Antibody Fv design against a Klebsiella pneumoniae Fur family transcriptional regulator

Target sequence: MIESKKIRISPLRERVYNFVSHAKEKGPSAYQILELMKKYNPNAKPATVYRSLDYLQQAGIIVKIECCSKFIKKNNLSSDV

Starting Fv, numbered sequentially along its heavy (H:) and light (L:) chains: VH: QVQLVQSGAEVKKPGSSVKVSCKASGGTISSSIVSWVRQAPGQGLEWMGWIYGSYRYANYAQKFQGRVIITADESSNTAYMELNSLKSEDTAVYYCAKEPPPDLDDYSDDESIYFGIWGQGTMVTVSS VL: DIVLTQTPLSLPVSLGDQASISCRSSQSLLDEYGNNNLHWYLQKPGQSPKLLIYKASNRASGVPDRFSGSGSGTDFTLKISRVEAEDLGVYFCSQSLDESNITFGAGTKLELK

A model of the two together, with the target as the first chain:
């Protein structure tokens, strides 16, 4: 759960963040996130995932690992956890 | 303010190809959807496809599948549309169009594609 | 393909009139998030299209409040409360519910009587 007075997170963006933050590997790719989304919503679309990932990166909540096109939680972000 | 400036008009022969450029200023091309839409003389708007540049992910209208290639170049902040095997019915004005910048106060905007910013259009004439 | 049917195709008006343009979709444009994926554009003579209304009822930045959009599901309306000369041109509705096959209506030409 993300509580941020500075950045407003839509339910969809929060779901994408939760897939990134709970991944047990080196973080998921955008393709892996889309496949996870499809398990909850078969109509989930690539553009929706891409927008969410770009938003979360611009907000400083996740980072992209460029060598592998994977996404991980930014360790120095504060949260309520 | 984001602006899209397209390359100039072109006259092409049937069977050839055209590549139209769309350069963004005041914003980035790659972190949003950029679409290409054409308009034949006296006719309506026809969507050709879009690209999300930072993921190199494109969708094409079925009518253009196999003839159109849409690309984006982050370093030059420019999107491109290449249409191959040109026919006289490809004579049209070609527009690039981009999503508006995200509104951080509107949770629902990340779910719908609409085109807030349009290039000036590029006339492509296909004739012998 | 999701087909958008605009009526009328031509709408003659006098300046100051109220104008109403209809867009009907072959299937519901309401998504699972509560958004209607229907947008309105104006193309003035010799110009590029310009966004007027997004997601059925939201005015784009800089669009005068005499423009309003309404409707949900399959039936949508664009209304101009008092037509001005700068409003003349062709109005297109567009759907993006199917993001892999975006479509436009045929257009409605708003013109002087």
């Amino acid at each position: 759960m993300i509580e941020s007075k500075k950045i407003r997170i839509s339910p969809l963006r929060e779901r994408v963040y939760n897939f990134v933050s709970h991944a047990k590997e080196k973080g998921p790719s955008a393709y892996q996130i889309l496949e996870l989304m499809k398990k909850y919503n078969p109509n989930a679309k690539p553009a929706t995932v891409y927008r969410s990932l770009d938003y979360l990166q611009q907000a400083g909540i996740i980072v992209k690992i460029e060598c592998c096109s994977k996404f991980i939680k930014k360790n120095n972000l504060s949260s309520d956890v | 303010q984001v602006q899209l400036v397209q390359s100039g008009a072109e006259v092409k022969k049937p069977g050839s190809s055209v590549k139209v450029s769309c350069k963004a200023s005041g914003g980035t091309i790659s972190s949003s959807i950029v679409s290409w839409v054409r308009q034949a003389p006296g006719q309506g708007l026809e969507w050709m496809g879009w690209i999300y540049g930072s993921y190199r992910y494109a969708n094409y209208a079925q009518k253009f599948q196999g003839r159109v290639i849409i690309t984006a170049d982050e370093s030059s902040n420019t999107a491109y549309m290449e249409l191959n095997s040109l026919k006289s019915e490809d004579t049209a004005v070609y527009y690039c169009a981009k999503e508006p910048p995200p509104d951080l106060d509107d949770y629902s905007d990340d779910e719908s594609i609409y085109f807030g910013i349009w290039g000036q259009g590029t006339m492509v004439t296909v004739s012998s | 393909d999701i087909v958008l049917t605009q009526t009328p195709l031509s709408l003659p008006v006098s300046l100051g009139d109220q104008a109403s343009i209809s867009c009907r979709s072959s299937q519901s444009l309401l998504d699972e998030y509560g958004n209607n994926n229907l947008h309105w554009y104006l193309q003035k003579p010799g110009q590029s299209p310009k966004l007027l209304i997004y997601k059925a009822s939201n005015r784009a930045s800089g669009v005068p409040d005499r423009f309003s959009g309404s409707g949900s599901g399959t039936d949508f309306t664009l209304k101009i409360s008092r037509v001005e000369a700068e409003d003349l041109g062709v109005y297109f509705c567009s759907q993006s519910l199917d993001e892999s096959n975006i479509t436009f209506g045929a257009g409605t030409k708003l013109e002087l009587k």

All structures and binding effects described here were computed, and none was measured.

1. H:Leu104Met replaced a CDR-H3 leucine that lay against target Tyr55. The modelled interaction was essentially unchanged, and the starting design remained the template for the next step. Methionine kept the contact, suggesting that either hydrophobic side chain suited this ring.

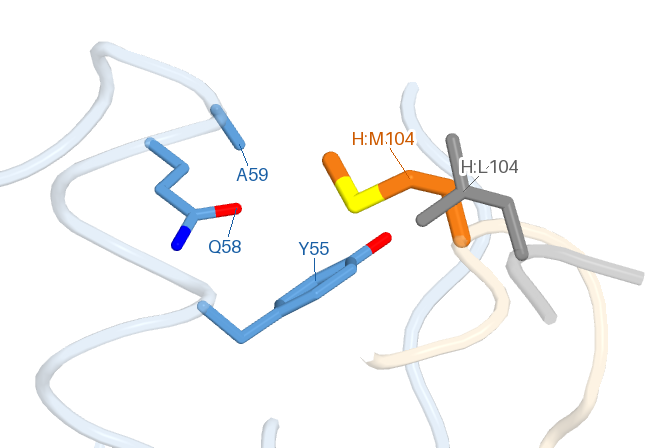
H:Leu104Met near target Tyr55, Gln58 and Ala59, with the old side chain gray, the new one orange and target residues blue. Dashes in these pictures mark polar contacts in a single prediction; the text goes by what most predictions agree on, which may be fewer bonds.

2. H:Tyr52Pro/H:Tyr107Leu replaced two aromatics. In CDR-H2, H:Tyr52 had touched target Tyr50, Arg51 and Asp54, hydrogen-bonding to the last; in CDR-H3, H:Tyr107 had rested on target Arg8, Ile9 and Ser10. The pair was predicted to weaken binding and was dropped. The variant could not be placed reliably on the target. Lost ring surface or a proline-distorted loop might have been responsible.

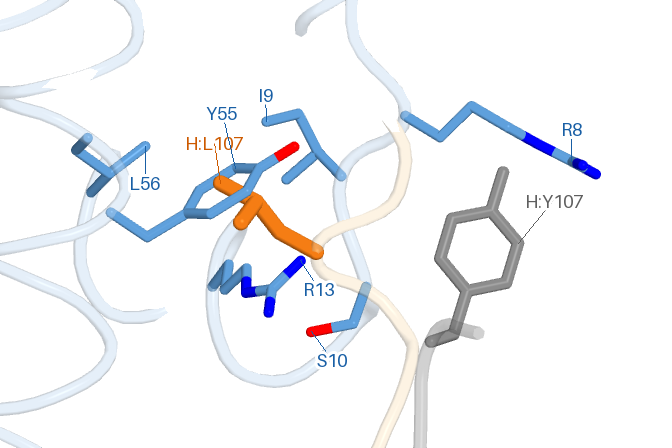
H:Tyr107Leu overlaid on the template's pose, near target Arg8, Ile9, Ser10 and Arg13.

3. H:Pro102Leu/H:Glu111Leu changed CDR-H3, where the proline had made no lasting contact and the glutamate had touched target Leu12. This variant outperformed in silico and became the template. H:Leu102 reached target Asp54 and Gln58, while H:Leu111 met target Leu12 and Thr48. Nearby, H:Leu104 gained a backbone hydrogen bond to target Tyr55, although H:Ser54 lost its bond to target Asp54. Fuller coverage of the target helix plausibly explained the gain, but neither leucine could be credited alone.

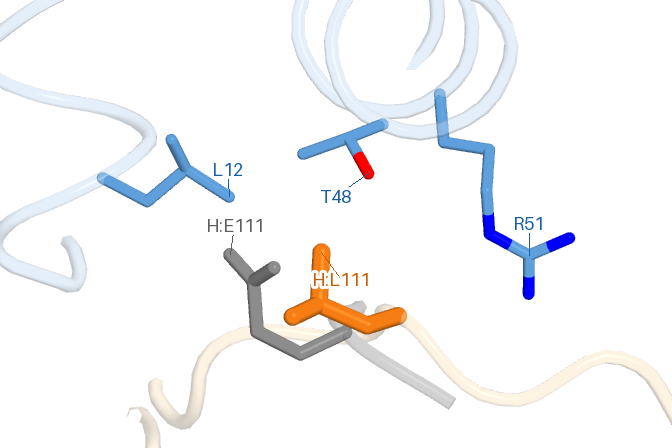
H:Glu111Leu beside target Leu12, Thr48 and Arg51.

4. H:Asp103Glu/L:Tyr33Met altered a CDR-H3 aspartate that grazed target Tyr55 and a CDR-L1 tyrosine that lay on target Leu12. Predicted binding held level, so the template stayed. The glutamate remained peripheral, the methionine found no stable partner, and H:Leu111 also left target Leu12. Those leucine contacts apparently contributed little.

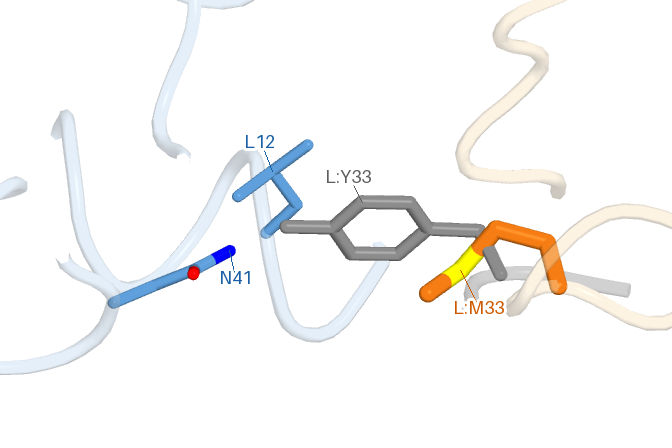
L:Tyr33Met with target Leu12 and Asn41.

5. H:Ser32Gly removed a CDR-H1 side chain with no persistent target contact. The modelled interaction got stronger, and the replacement was kept. Glycine only brushed target Asp54, too little to explain the result; extra room or backbone freedom may have let the neighbouring loops settle.

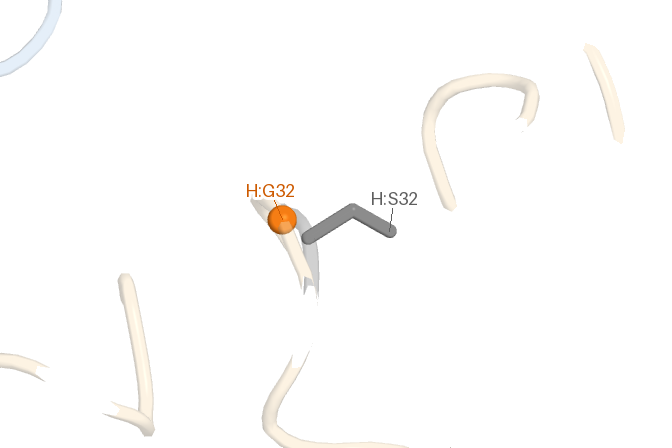
H:Ser32Gly, with no target residue close enough to draw.

6. H:Asp105Gln/H:Tyr107Phe involved two CDR-H3 residues at target Arg8, which the aspartate skimmed and the tyrosine leaned on. The pair was expected neither to help nor to hurt, and was set aside. Glutamine made no regular contact, while phenylalanine stayed on the arginine, so the acid and the hydroxyl both seemed dispensable.

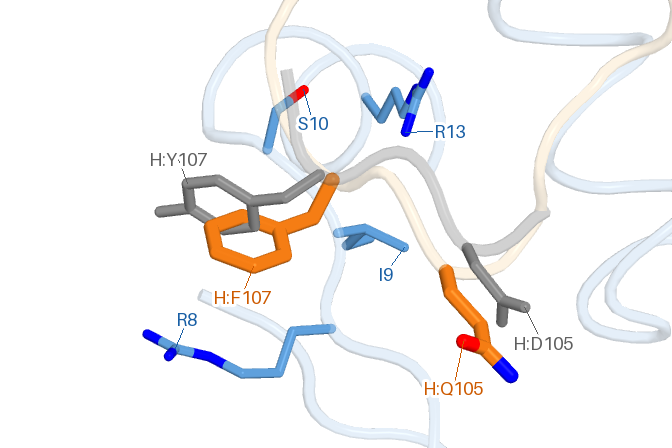
H:Asp105Gln/H:Tyr107Phe near target Arg8, Ile9, Ser10 and Arg13.

7. H:Tyr57Leu/H:Asp106Gly replaced a CDR-H2 ring lying on target Pro46 and Tyr50, and a CDR-H3 residue whose backbone hydrogen-bonded to target Arg13. The variant matched the template in silico and was not adopted. Leucine covered the same hydrophobic patch, and glycine kept the bond, which required no side chain. Other contacts shifted, with gains at target Ala47 and losses at target Leu12, Thr48 and Asp54.

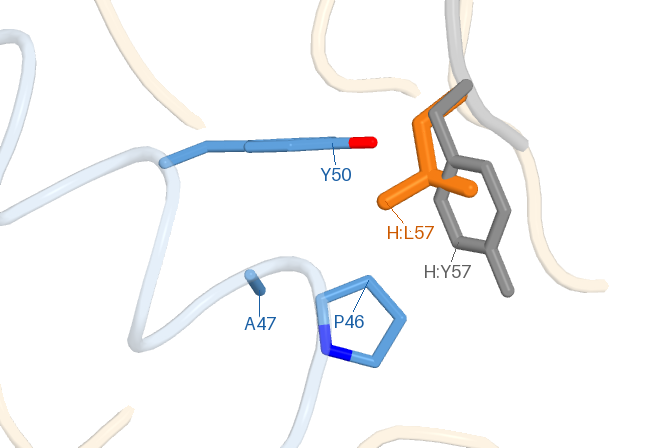
H:Tyr57Leu next to target Pro46, Ala47 and Tyr50.

8. H:Ser112Asn/H:Ile113Val changed CDR-H3 beside target Arg51, which the serine's backbone hydrogen-bonded to and the isoleucine just reached. With no appreciable change in predicted binding, the template stood. Both contacts survived, probably because neither depended much on side-chain identity, although H:Leu111 lost contacts with target Leu12 and Arg51.

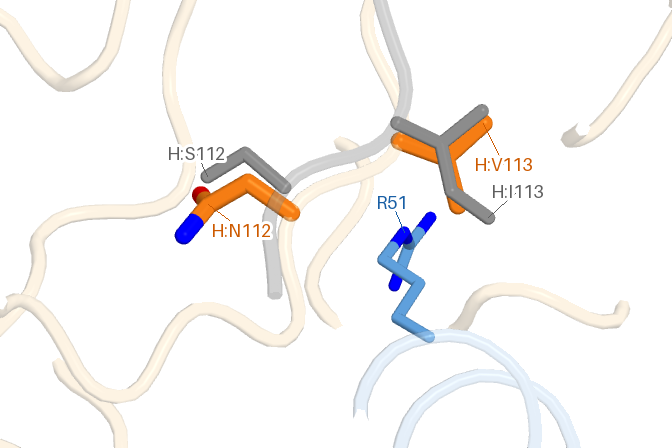
H:Ser112Asn/H:Ile113Val around target Arg51.

9. H:Trp50Phe/H:Leu102Ile replaced a CDR-H2 tryptophan resting on target Ala47 and the leucine now spanning target Asp54, Tyr55 and Gln58. Together they were predicted to strengthen binding, and both were carried forward. Isoleucine retained the leucine's partners. The smaller phenylalanine hardly reached target Ala47, while H:Tyr52 and L:Glu99 gained contact with it; L:Leu97 lost its backbone bond to target Lys45. Reduced bulk may have allowed a closer fit, though the two effects were not separated.

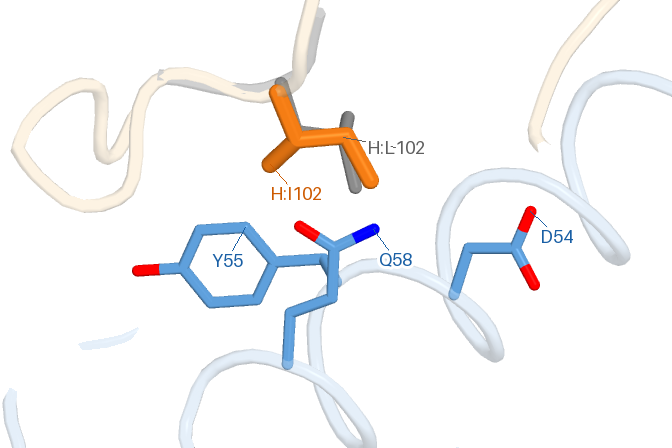
H:Leu102Ile against target Asp54, Tyr55 and Gln58.

10. H:Tyr52Phe removed the hydroxyl from a residue that touched target Ala47, Tyr50, Arg51 and Asp54 and hydrogen-bonded to the last three. The modelled interaction got neither stronger nor weaker, and tyrosine was retained. Phenylalanine preserved the packing without those bonds, while H:Tyr55 gained one to target Gln57. The ring therefore seemed more important than its hydroxyl, consistent with step 2.

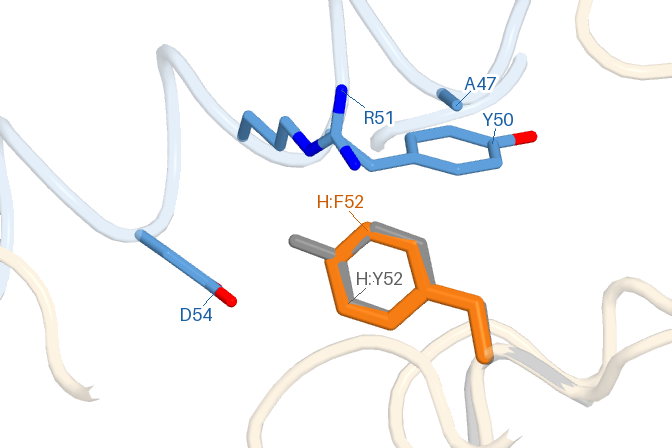
H:Tyr52Phe among target Ala47, Tyr50, Arg51 and Asp54.

11. L:Glu32Arg/L:Asn101Ser reversed the charge of a CDR-L1 residue hydrogen-bonded to target Asn41 and shortened a CDR-L3 residue without a steady partner. Predicted binding was about the same, leaving the template in place. Arginine merely grazed target Asn41, and serine stayed unengaged. The lost bond was probably worth little, as is common where water can substitute.

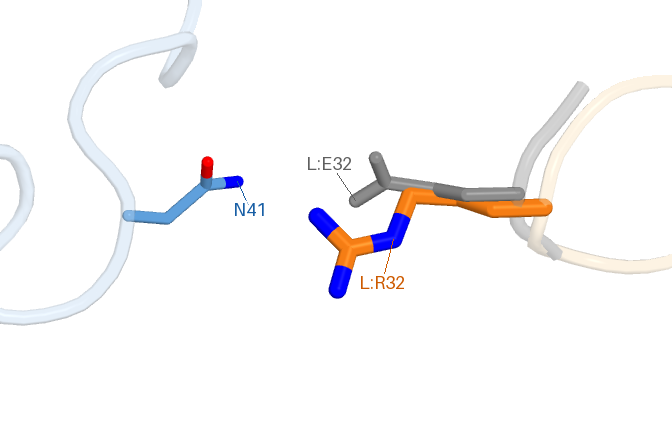
L:Glu32Arg near target Asn41.

12. H:Asp110Ser/L:Glu32Arg combined that charge reversal at target Asn41 with replacement of a CDR-H3 aspartate salt-bridged to target Arg51. In silico the variant drew level with the template, which was kept. Both new residues made only glancing contact, and H:Tyr107 gained a hydrogen bond to target Arg8. The bridge may have been redundant because H:Glu99 also paired with target Arg51.

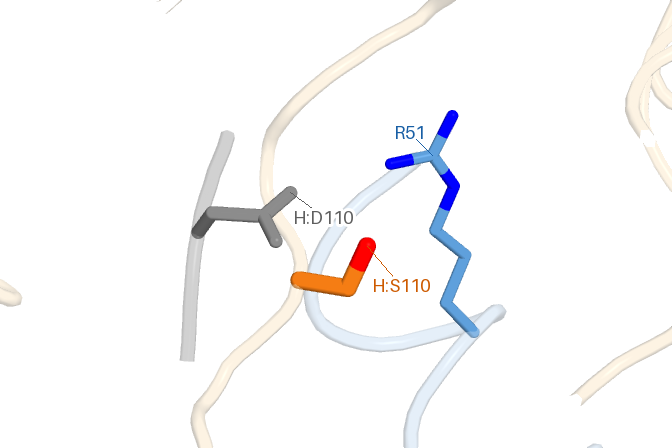
H:Asp110Ser beside target Arg51.

13. H:Ser108Val/L:Tyr33Phe replaced a CDR-H3 serine at the fringe of target Ser10 and Arg13, and a tyrosine now only brushing target Leu12. The pair was expected to hurt and was discarded. Valine kept just a faint contact with target Arg13, while phenylalanine settled on target Leu12. These contacts did not explain the decline; a branched, nonpolar valine may have suited the polar loop poorly.

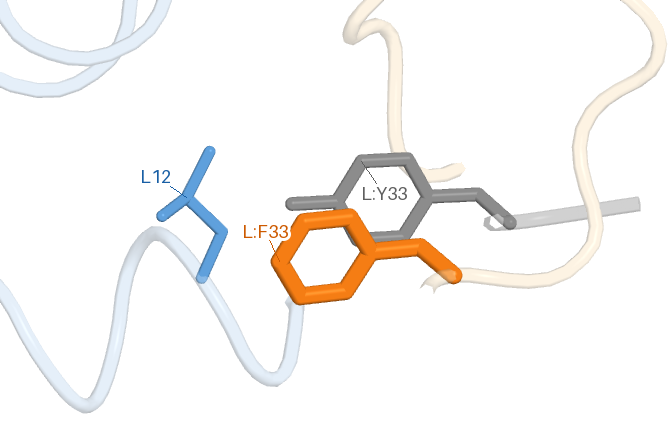
L:Tyr33Phe with target Leu12.

14. H:Leu111Asp/L:Asn37Ala changed a leucine resting on target Thr48 and a CDR-L1 asparagine with no consistent target contact. The modelled interaction got stronger, making this the new template. Aspartate hydrogen-bonded to target Thr48 and lay against target Lys45, and H:Tyr55 gained a bond to target Gln57. A short acid plausibly suited this polar, positive spot, although the alanine, still out of contact, could have contributed indirectly.

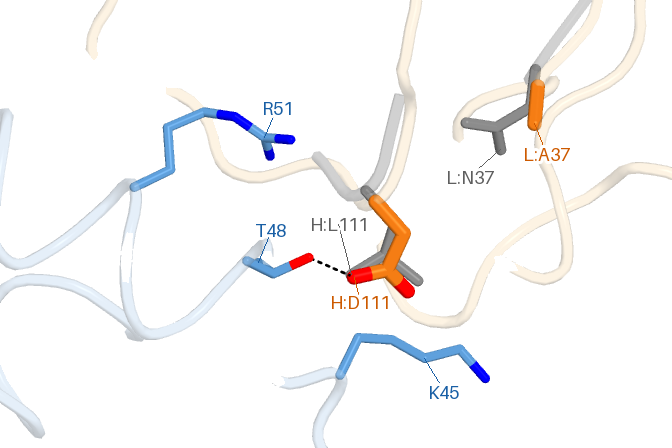
H:Leu111Asp/L:Asn37Ala with target Lys45, Thr48 and Arg51.

15. L:Tyr33Phe, on its own, altered a ring lightly touching target Leu12 and Thr48. It had no clear effect on predicted binding and was not kept. Phenylalanine rested on target Thr48. This tolerance pointed to the valine as the likelier problem in step 13, though the templates differed.

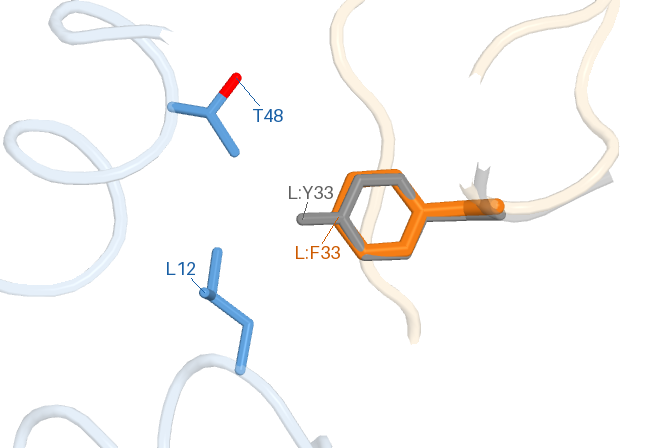
L:Tyr33Phe near target Leu12 and Thr48.

16. H:Ile102Pro/H:Asp111Gly replaced the isoleucine covering target Asp54, Tyr55 and Gln58, and the aspartate engaging target Lys45 and Thr48. The variant underperformed in silico, so the template stayed. Proline retained only target Gln58, and glycine scarcely reached target Thr48 and Arg51. Reduced helix coverage, the lost hydrogen bond, or both probably accounted for the drop.

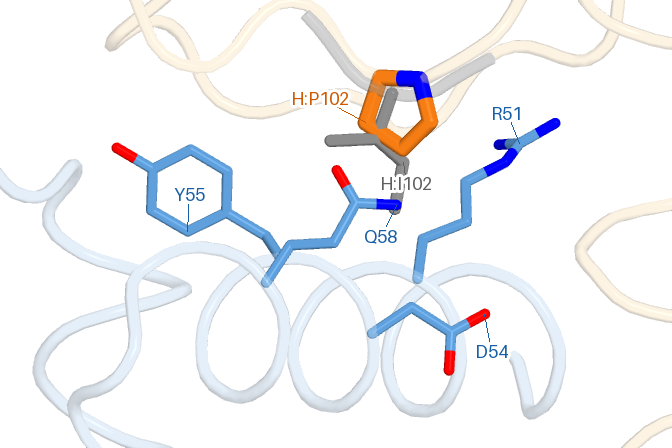
H:Ile102Pro beside target Arg51, Asp54, Tyr55 and Gln58.

The best design came from step 14 and carried H:Ser32Gly/H:Trp50Phe/H:Pro102Ile/H:Glu111Asp/L:Asn37Ala. It far outperformed the start in silico, with a confidently predicted interface.

Final sequence: VH: QVQLVQSGAEVKKPGSSVKVSCKASGGTISSGIVSWVRQAPGQGLEWMGFIYGSYRYANYAQKFQGRVIITADESSNTAYMELNSLKSEDTAVYYCAKEPPIDLDDYSDDDSIYFGIWGQGTMVTVSS VL: DIVLTQTPLSLPVSLGDQASISCRSSQSLLDEYGNNALHWYLQKPGQSPKLLIYKASNRASGVPDRFSGSGSGTDFTLKISRVEAEDLGVYFCSQSLDESNITFGAGTKLELK

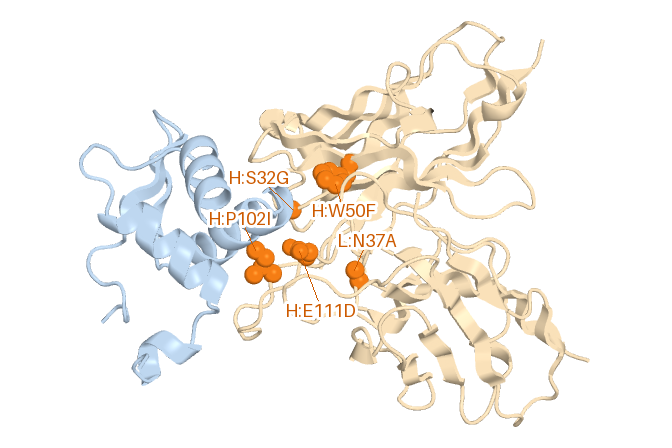
The final complex, with the target pale blue, the binder pale orange and side chains differing from the start as orange spheres.

The predictions favored a binder covering the target's helical surface from Pro46 to Ala59. CDR-H2 supplied an aromatic ring at H:52, where tyrosine or phenylalanine served, and a hydrophobic side chain at H:57. CDR-H3 did best with a branched aliphatic residue at H:102 and accepted leucine or methionine at H:104, both against target Tyr55. H:Tyr55, bonded to target Asp54 and Gln57, and H:Glu99, paired with target Arg51, also carried the interface but were never varied.

The favored combinations included aspartate at H:111 for target Lys45 and Thr48, glycine at H:32, and the smaller phenylalanine at H:50. Outlying contacts with target Leu12 and Asn41 seemed less demanding. The predictions argued against proline at H:52 with leucine at H:107, proline at H:102 with glycine at H:111, and probably valine at H:108.